Reshaping a minibinder against CD276

CD276, also called B7-H3, is a cell-surface protein of the B7 family of immune regulators. The site in this design run was a set of strands bearing aromatic side chains, bordered by loops with several charged residues.

The target sequence, which may cover just one domain, was: MSYITSRIRLQQSRDSHAPPPLISPASSPPAAKEVRVPEQPVVALYGSDAVLNCTFGDGRAFNLSELSVFWQLTDTKRSVHAFWRRRDQLADQAARFANRTALSAAGLGAGDASLLLRRVVVADEGSYTCFVRVRDYGSAALLLQVAGE

The starting design, a 66-residue minibinder, was: MTQSETIAQMLVFKLRIILRELEDPDSFESEEEREEEVEEFLEVAAEQLRNLREALREDRRERRRQ

Here is the predicted structure of the unmutated complex.
């Protein structure tokens, strides 16, 4: 059993212009599997919900009981959300995230570990690491930035 | 982050969760449920410790190539 690791940063949006379409390079080799997050910052308006994108796997089926997903603040290592043994594991969740986080149960089975963070505040801004185990151990970090009005 | 660091961090996450649950008397409906949770954690931890040891060996091999 093994996982592949990647890392990116989420950064604050600096303007309201629509970004150009992304140009993707050639896909990963068929044998390589990884945890994938956006390279560009995920931007959320104050008080809105944010989706912290994280995907994993190679499209092959897996048993959800083998899946562990952890979301962590990269710098402080505080728990944001955790899932293993087919359920959320929130006993060590940092209190400021209580009742504001969710994973999609349907998404997890399809290799989507994206985190919904509700009602973001400026204090939520920062780097988040997504850790995933289903065959290999993998992780990636993203930076969430929160814009005001 | 290296493979060994990733495995170690995920083990720490699981350990912290179990410890928090054990500290809270309302986390489990019965003593039997608590014992099952601890036993399952022990099984997972043993596997992850084996994986960590192998990842440390691979990290050492990778450093020597550099």
């Amino acid at each position: 059993m093994s996982y592949i690791t990647s890392r990116i940063r989420l950064q604050q949006s600096r303007d309201s212009h629509a970004p150009p379409p992304l140009i993707s390079p050639a896909s990963s080799p068929p044998a390589a599997k990884e945890v994938r997050v956006p390279e560009q910052p995920v931007v959320a308006l104050y008080g809105s919900d944010a989706v912290l994108n994280c995907t994993f796997g190679d499209g092959r089926a897996f048993n959800l009981s083998e899946l562990s997903v952890f979301w962590q603040l990269t710098d402080t290592k505080r728990s944001v959300h955790a899932f293993w043994r087919r359920r959320d594991q929130l006993a060590d969740q940092a209190a400021r995230f209580a009742n504001r986080t969710a994973l999609s149960a349907a998404g997890l089975g399809a290799g989507d570990a994206s985190l919904l963070l509700r009602r973001v505040v400026v204090a939520d801004e920062g780097s988040y690491t997504c850790f995933v185990r289903v065959r290999d151990y993998g992780s990636a970090a993203l930076l969430l930035q929160v814009a005001g009005e | 982050m290296t493979q060994s660091e990733t495995i170690a961090q995920m083990l720490v996450f699981k350990l912290r969760i179990i410890l928090r649950e054990l500290e809270d008397p309302d986390s489990f409906e019965s003593e039997e449920e608590r014992e099952e949770e601890v036993e399952e954690f022990l099984e997972v931890a043993a596997e992850q410790l084996r994986n960590l040891r192998e990842a440390l060996r691979e990290d050492r091999r990778e450093r020597r190539r550099q």

Every structure and outcome here was computed, so each is a prediction that no experiment has checked.

The binder met the site with two helices. Along the first, T6, I7, M10 and F13 covered an aromatic patch formed by target F70, F131 and Y137, while binder R16 and R20 made salt bridges to target D92. On the second, E37, E40 and E47 paired with the target's arginines R85, R87 and R133. At each step, a script introduced one or more mutations into the best design so far, the incumbent.

Step 1 combined Q3I, R16K and E47R, and with these introduced, the predicted affinity fell. The variant could not be placed confidently, so its contacts were unknown. Binder E47 had formed a salt bridge with target R133, and reversing its charge may have turned attraction into repulsion. The exchange at binder R16 kept a positive charge for target D92, though it too could have contributed.

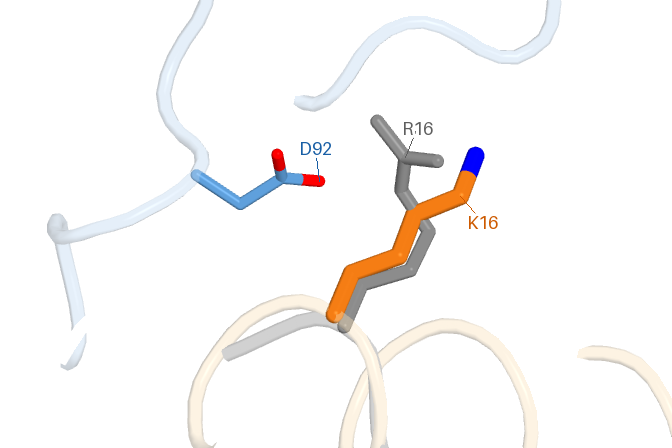
R16K beside target D92, overlaid on the earlier pose, with the old side chain gray, the new one orange and target residues blue. Here and below, any dashes link polar atoms that lie close in one sampled model; the text follows the consensus of the predictions, so the two can differ.

In step 2, the model said that I7S and E47Y weakened the interface, and it offered no reliable bound arrangement. Serine would provide less nonpolar surface than binder I7 had laid against target Y137, and tyrosine could not reproduce the salt bridge to target R133. Either loss might explain the result.

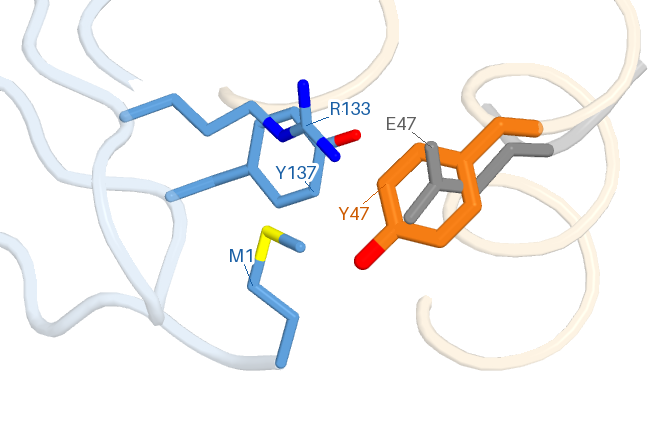
E47Y overlaid on the earlier pose, near target R133 and Y137.

Step 3, I17R with E47D, likely made a looser binder than the incumbent. Where it would sit was uncertain. Binder I17 had rested against target Q89, in a loop that also carries R85 and R87 and might resist another arginine. Aspartate kept the charge at binder position 47 but shortened its reach. The starting design remained the incumbent.

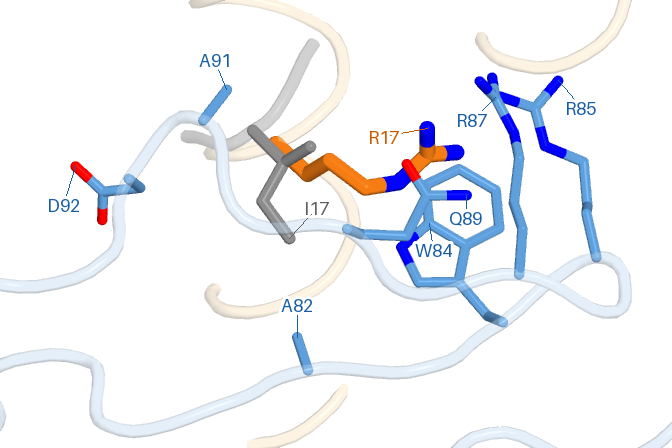
I17R overlaid on the earlier pose, among target W84, R85, R87 and Q89.

The M10I, E21Q and Q48T variant of step 4 was a keeper, predicted to bind far better. Binder I10 retained the aromatic partners of methionine, target F70, F131 and Y137, while giving up target S68, V132 and R133. A branched, less flexible side chain may cover that patch at a lower cost in lost motion. Binder Q21 gained a hydrogen bond to target Q89, which glutamate had only grazed, and binder T48 drew back from target Y137. The credit could not be divided, and all three mutations were carried forward.

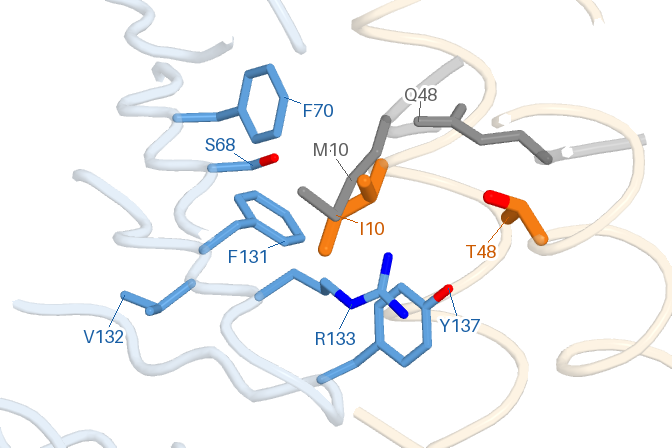
M10I and Q48T with target F70, F131, R133 and Y137.

Step 5 brought K14G and E37A, and the computed affinity improved. Both removed interactions that looked useful. Binder K14 had hydrogen-bonded to target S68 and leaned on target F70 and W84, while binder E37 had made salt bridges to target R85 and R87. Their small replacements hardly reached the target, but new packing appeared elsewhere: binder I10 on target R133, binder I17 on target F70, and binder F41 on target W84. Trimming long, charged side chains may have let nonpolar neighbors settle closer. This variant became the incumbent.

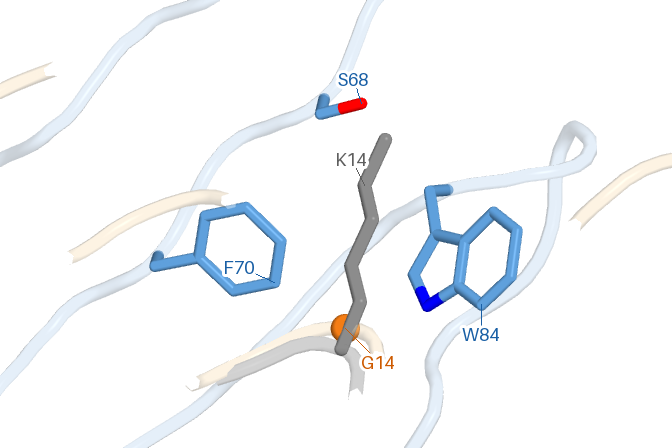
K14G with target S68, F70 and W84.

In step 6, Q9E, when placed in the incumbent, left predicted binding about where it was. The glutamate kept its packing against target K77 and F131 and added a salt bridge to that lysine. Meanwhile, binder F13 traded target F131 for target W71 and S79. The new charge pair may have only repaid the cost of shedding water, and the mutation was not kept.

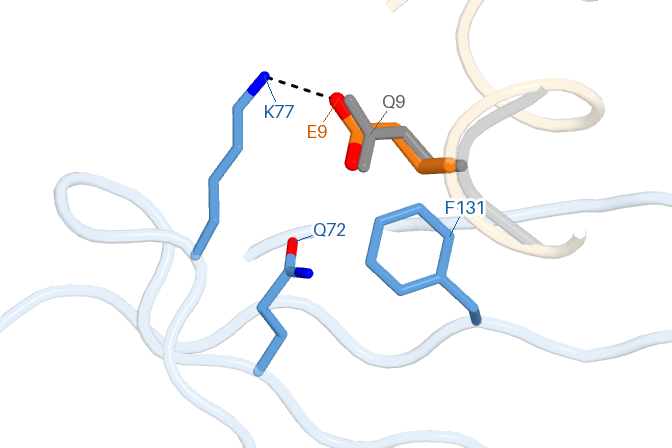
Q9E with target Q72, K77 and F131.

With R20F and A37E introduced in step 7, the expected affinity fell sharply. No trustworthy complex emerged. Binder R20 had lain against target A91 and formed a salt bridge with target D92, a bond phenylalanine cannot make. A37E restored a residue that earlier designs had accommodated, which cast more suspicion on R20F, although it may also have undone part of the previous gain.

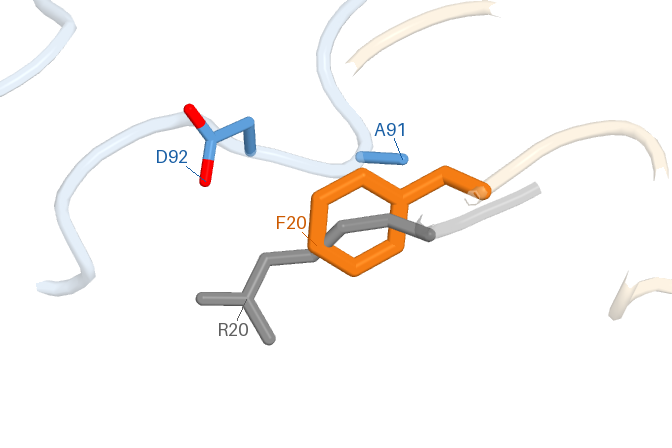
R20F with target A91 and D92.

For step 8, the model said that T48H and R50E greatly weakened the interface. Histidine pressed against target R133 and Y137 and hydrogen-bonded to the latter, but binder I10 lost its contact with target R133. The larger ring may have disturbed that corner of the patch. Binder position 50 had no lasting target contact in either form, though its charge reversal could have acted indirectly.

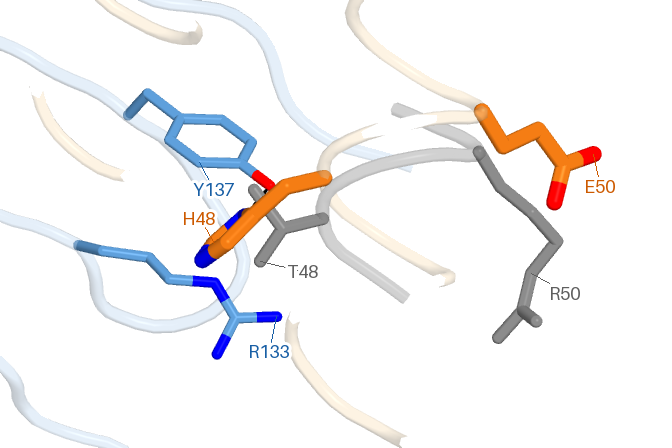
T48H and R50E with target R133 and Y137.

Step 9, Q9K, likely made the binder neither tighter nor looser, and the incumbent stayed. The lysine still lay on target F131, now with its positive charge near target K77. Glutamine, glutamate and lysine had thus all fared about equally, suggesting that charge mattered little at binder position 9. What they shared was packing against target F131.

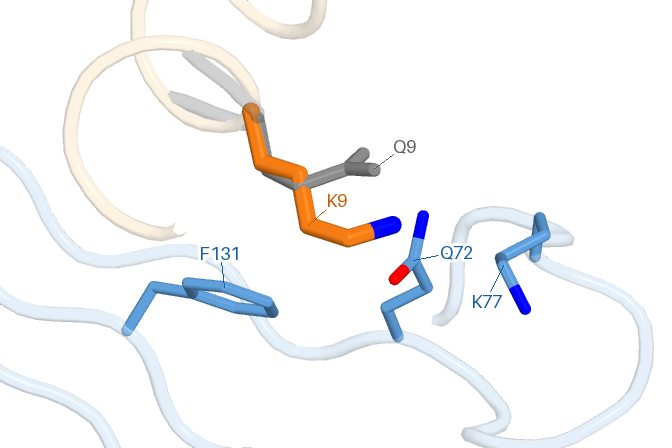
Q9K with target Q72, K77 and F131.

The T6S and R20K variant of step 10 was dropped, as it was predicted to bind far worse. Serine preserved the hydrogen bond to target S139 but, lacking threonine's methyl group, no longer packed against target Y137 and G138. Binder Q9 also lost touch with target K77. Lysine at binder position 20 kept arginine's contacts, including the salt bridge to target D92. The visible losses pointed toward T6S, but lysine could also have been a poorer partner than arginine.

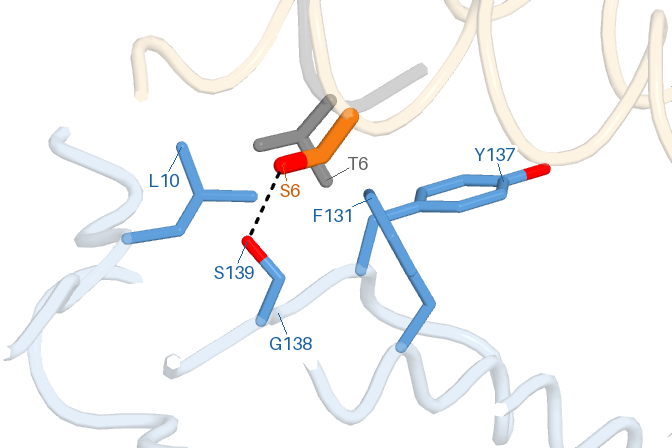
T6S with target F131, Y137, G138 and S139.

Step 11 introduced T48K alone, and the computed affinity worsened greatly. The binder no longer had a dependable placement. Its T48 had just brushed target R133 and Y137, so a long, positive side chain there may have met repulsion from the arginine, crowding, or both. Here the loss could be assigned to a single mutation.

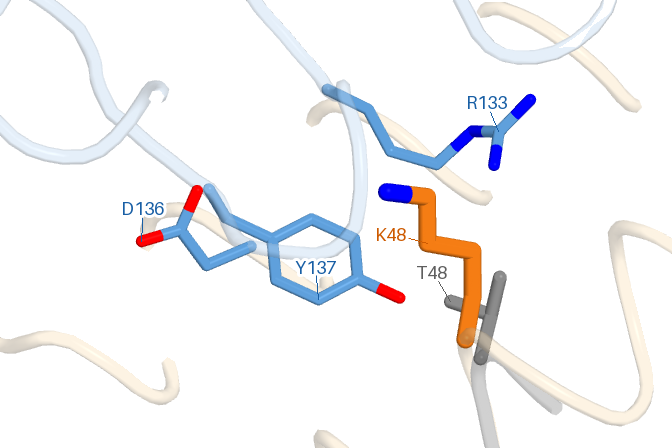
T48K overlaid on the earlier pose, near target R133, D136 and Y137.

In step 12, Q3F, T48L and N51M, when placed in the incumbent, shifted predicted binding far in the unfavorable direction. The new contacts could not be established, but the old ones converged on target Y137. Binder Q3 had hydrogen-bonded to its backbone, and binder N51 had both packed against it and hydrogen-bonded to it. The nonpolar replacements probably sacrificed those bonds.

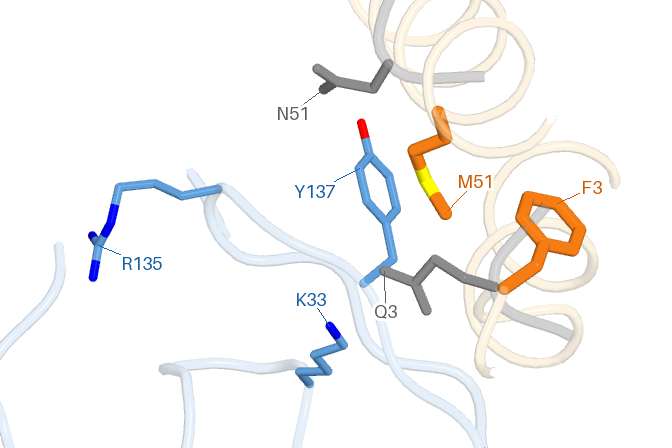
Q3F and N51M overlaid on the earlier pose, near target K33, R135 and Y137.

With M1F, I17S and E40W introduced in step 13, the modelled affinity fell steeply. Binder residue 1 moved from target F131 to target T129. Binder residue 17 left target F70 and Q89 and hydrogen-bonded to target W84 instead. The new tryptophan lay against target W84 and R85, without glutamate's salt bridge. Binder I18 and A37 also gained packing on this loop, but that apparently could not make up for what was lost.

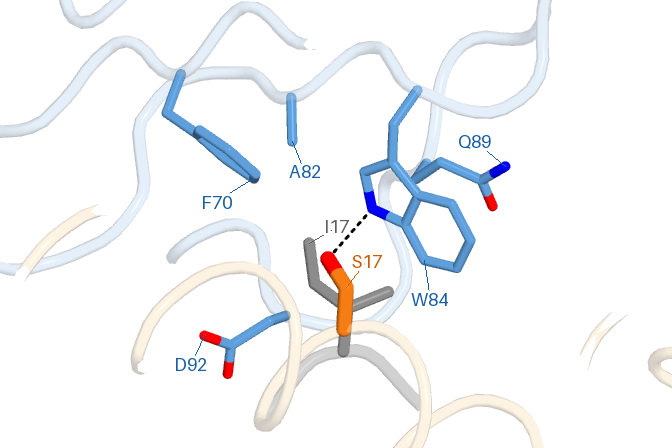
I17S with target F70, W84 and Q89.

According to the model, step 14's F13M, I17F and T48S severely weakened the interface, leaving the binding geometry unresolved. Binder F13 had sat against target F70, Q72 and F131, and binder I17 had shared target F70 with it. Removing a ring from one position and adding one a helical turn away may have spoiled the fit, even though both stayed hydrophobic. The part played by T48S was unclear.

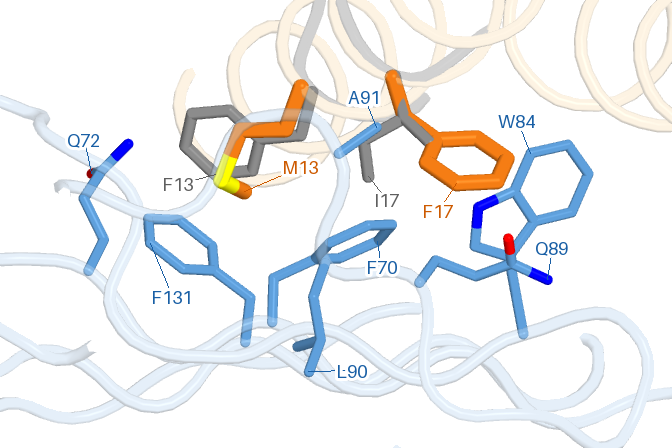
I17F and F13M overlaid on the earlier pose, among target F70, Q72, W84, Q89 and F131.

Step 15, D59E, likely made a tighter binder than the incumbent, and it was carried forward. Neither side chain made persistent contact with the target, so the contacts did not explain the gain. Glutamate generally suits a helix better than aspartate does, and it may have steadied the binder's second helix.

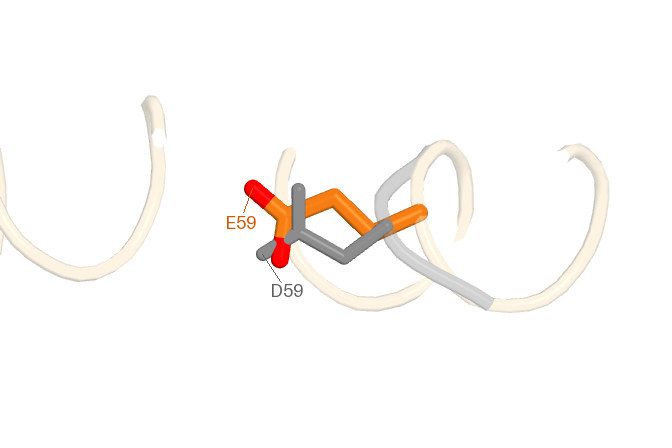
D59E, with no target residue close enough to be drawn.

The R16Y, E40Y and T48L variant of step 16 was discarded, with much worse binding expected. Binder residue 16 lost its salt bridge to target D92, and binder residue 40 lost its bridge to target R85. The binder shifted, and its I17 came away from target W84. Binder Y40 did pack against target W84 and R85 and hydrogen-bond to the backbone of target S65, while binder L48 reached target Y137. The lost charge pairs may have been holding the helices in register.

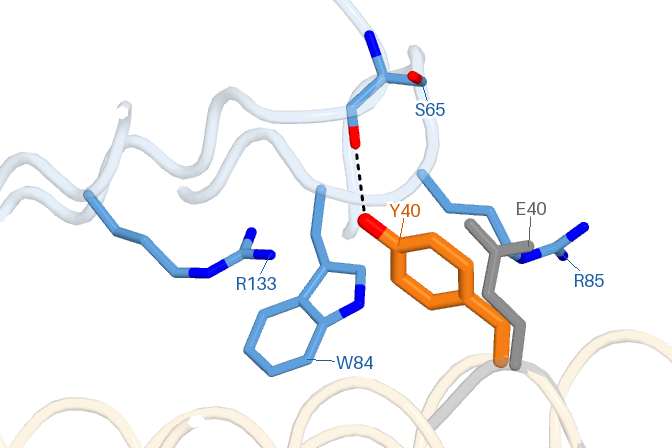
E40Y with target S65, W84, R85 and R133, the old binder overlaid on the new pose.

Step 17 paired T6V with R20Y, and the predicted affinity worsened greatly. Valine, close to threonine in shape, touched target F131, Y137, G138 and S139 but could not keep the hydrogen bond to that serine. Tyrosine still lay against target A91 and D92 but made no salt bridge. Since packing survived at both positions, the loss of one or both polar bonds was a plausible cause.

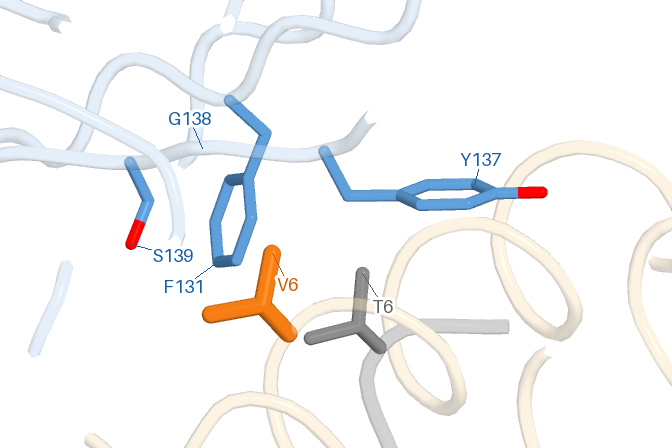
T6V with target F131, Y137, G138 and S139.

In step 18, A37F, when placed in the incumbent, shifted computed binding unfavorably. The new ring and binder I18 both gained contact with target W84, but binder E33 lost its salt bridge to target R87. The added bulk may have disturbed the fit along this loop by more than the extra packing was worth.

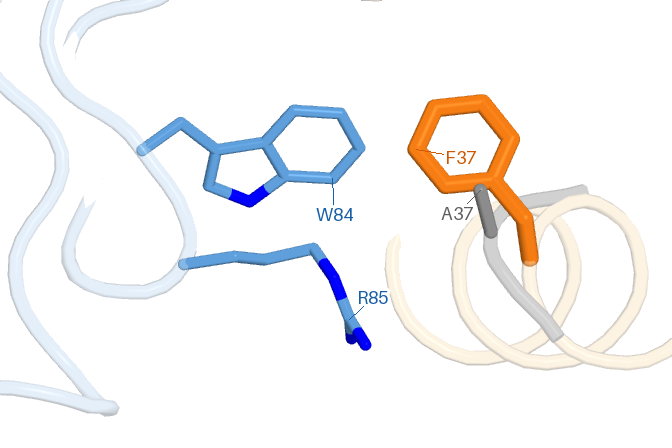
A37F with target W84 and R85.

The best design overall came from step 15. It carried M10I, K14G, E21Q, E37A, Q48T and D59E, had a confidently modelled interface, and was predicted to bind far better than the start.

Its sequence was: MTQSETIAQILVFGLRIILRQLEDPDSFESEEEREEAVEEFLEVAAETLRNLREALREERRERRRQ

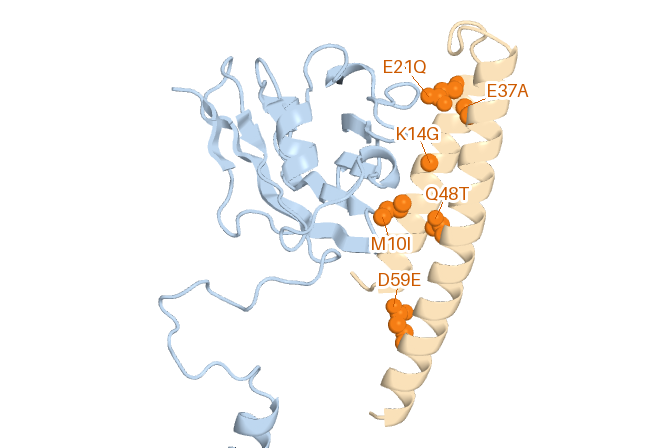
The whole final complex, with the target pale blue, the binder pale orange and the side chains that differ from the start as orange spheres.

Against this target, the predictions favored a closely fitted hydrophobic center: binder I10, F13 and I17 over the patch of target F70, F131 and Y137, with binder F41 against target W84. Small residues at binder positions 14 and 37, introduced as a pair, seemed to make room for it. Around that center, the favored design made hydrogen bonds from binder Q3 and N51 to target Y137, from binder Q21 to target Q89, and from binder T6 to target S139, with threonine supplying packing as well. It also matched the target's charges, setting binder R16 and R20 against target D92, and binder E33, E40 and E47 against target R87, R85 and R133, respectively.

The predictions tolerated either charge at binder position 9 and preferred glutamate to aspartate at 59. They argued directly against lysine at binder position 48 and phenylalanine at 37, and every other departure from T48 also fared poorly, though always alongside other mutations. More broadly, they disfavored trading the remaining salt bridges and hydrogen bonds for nonpolar or aromatic side chains, even when those touched more of the target.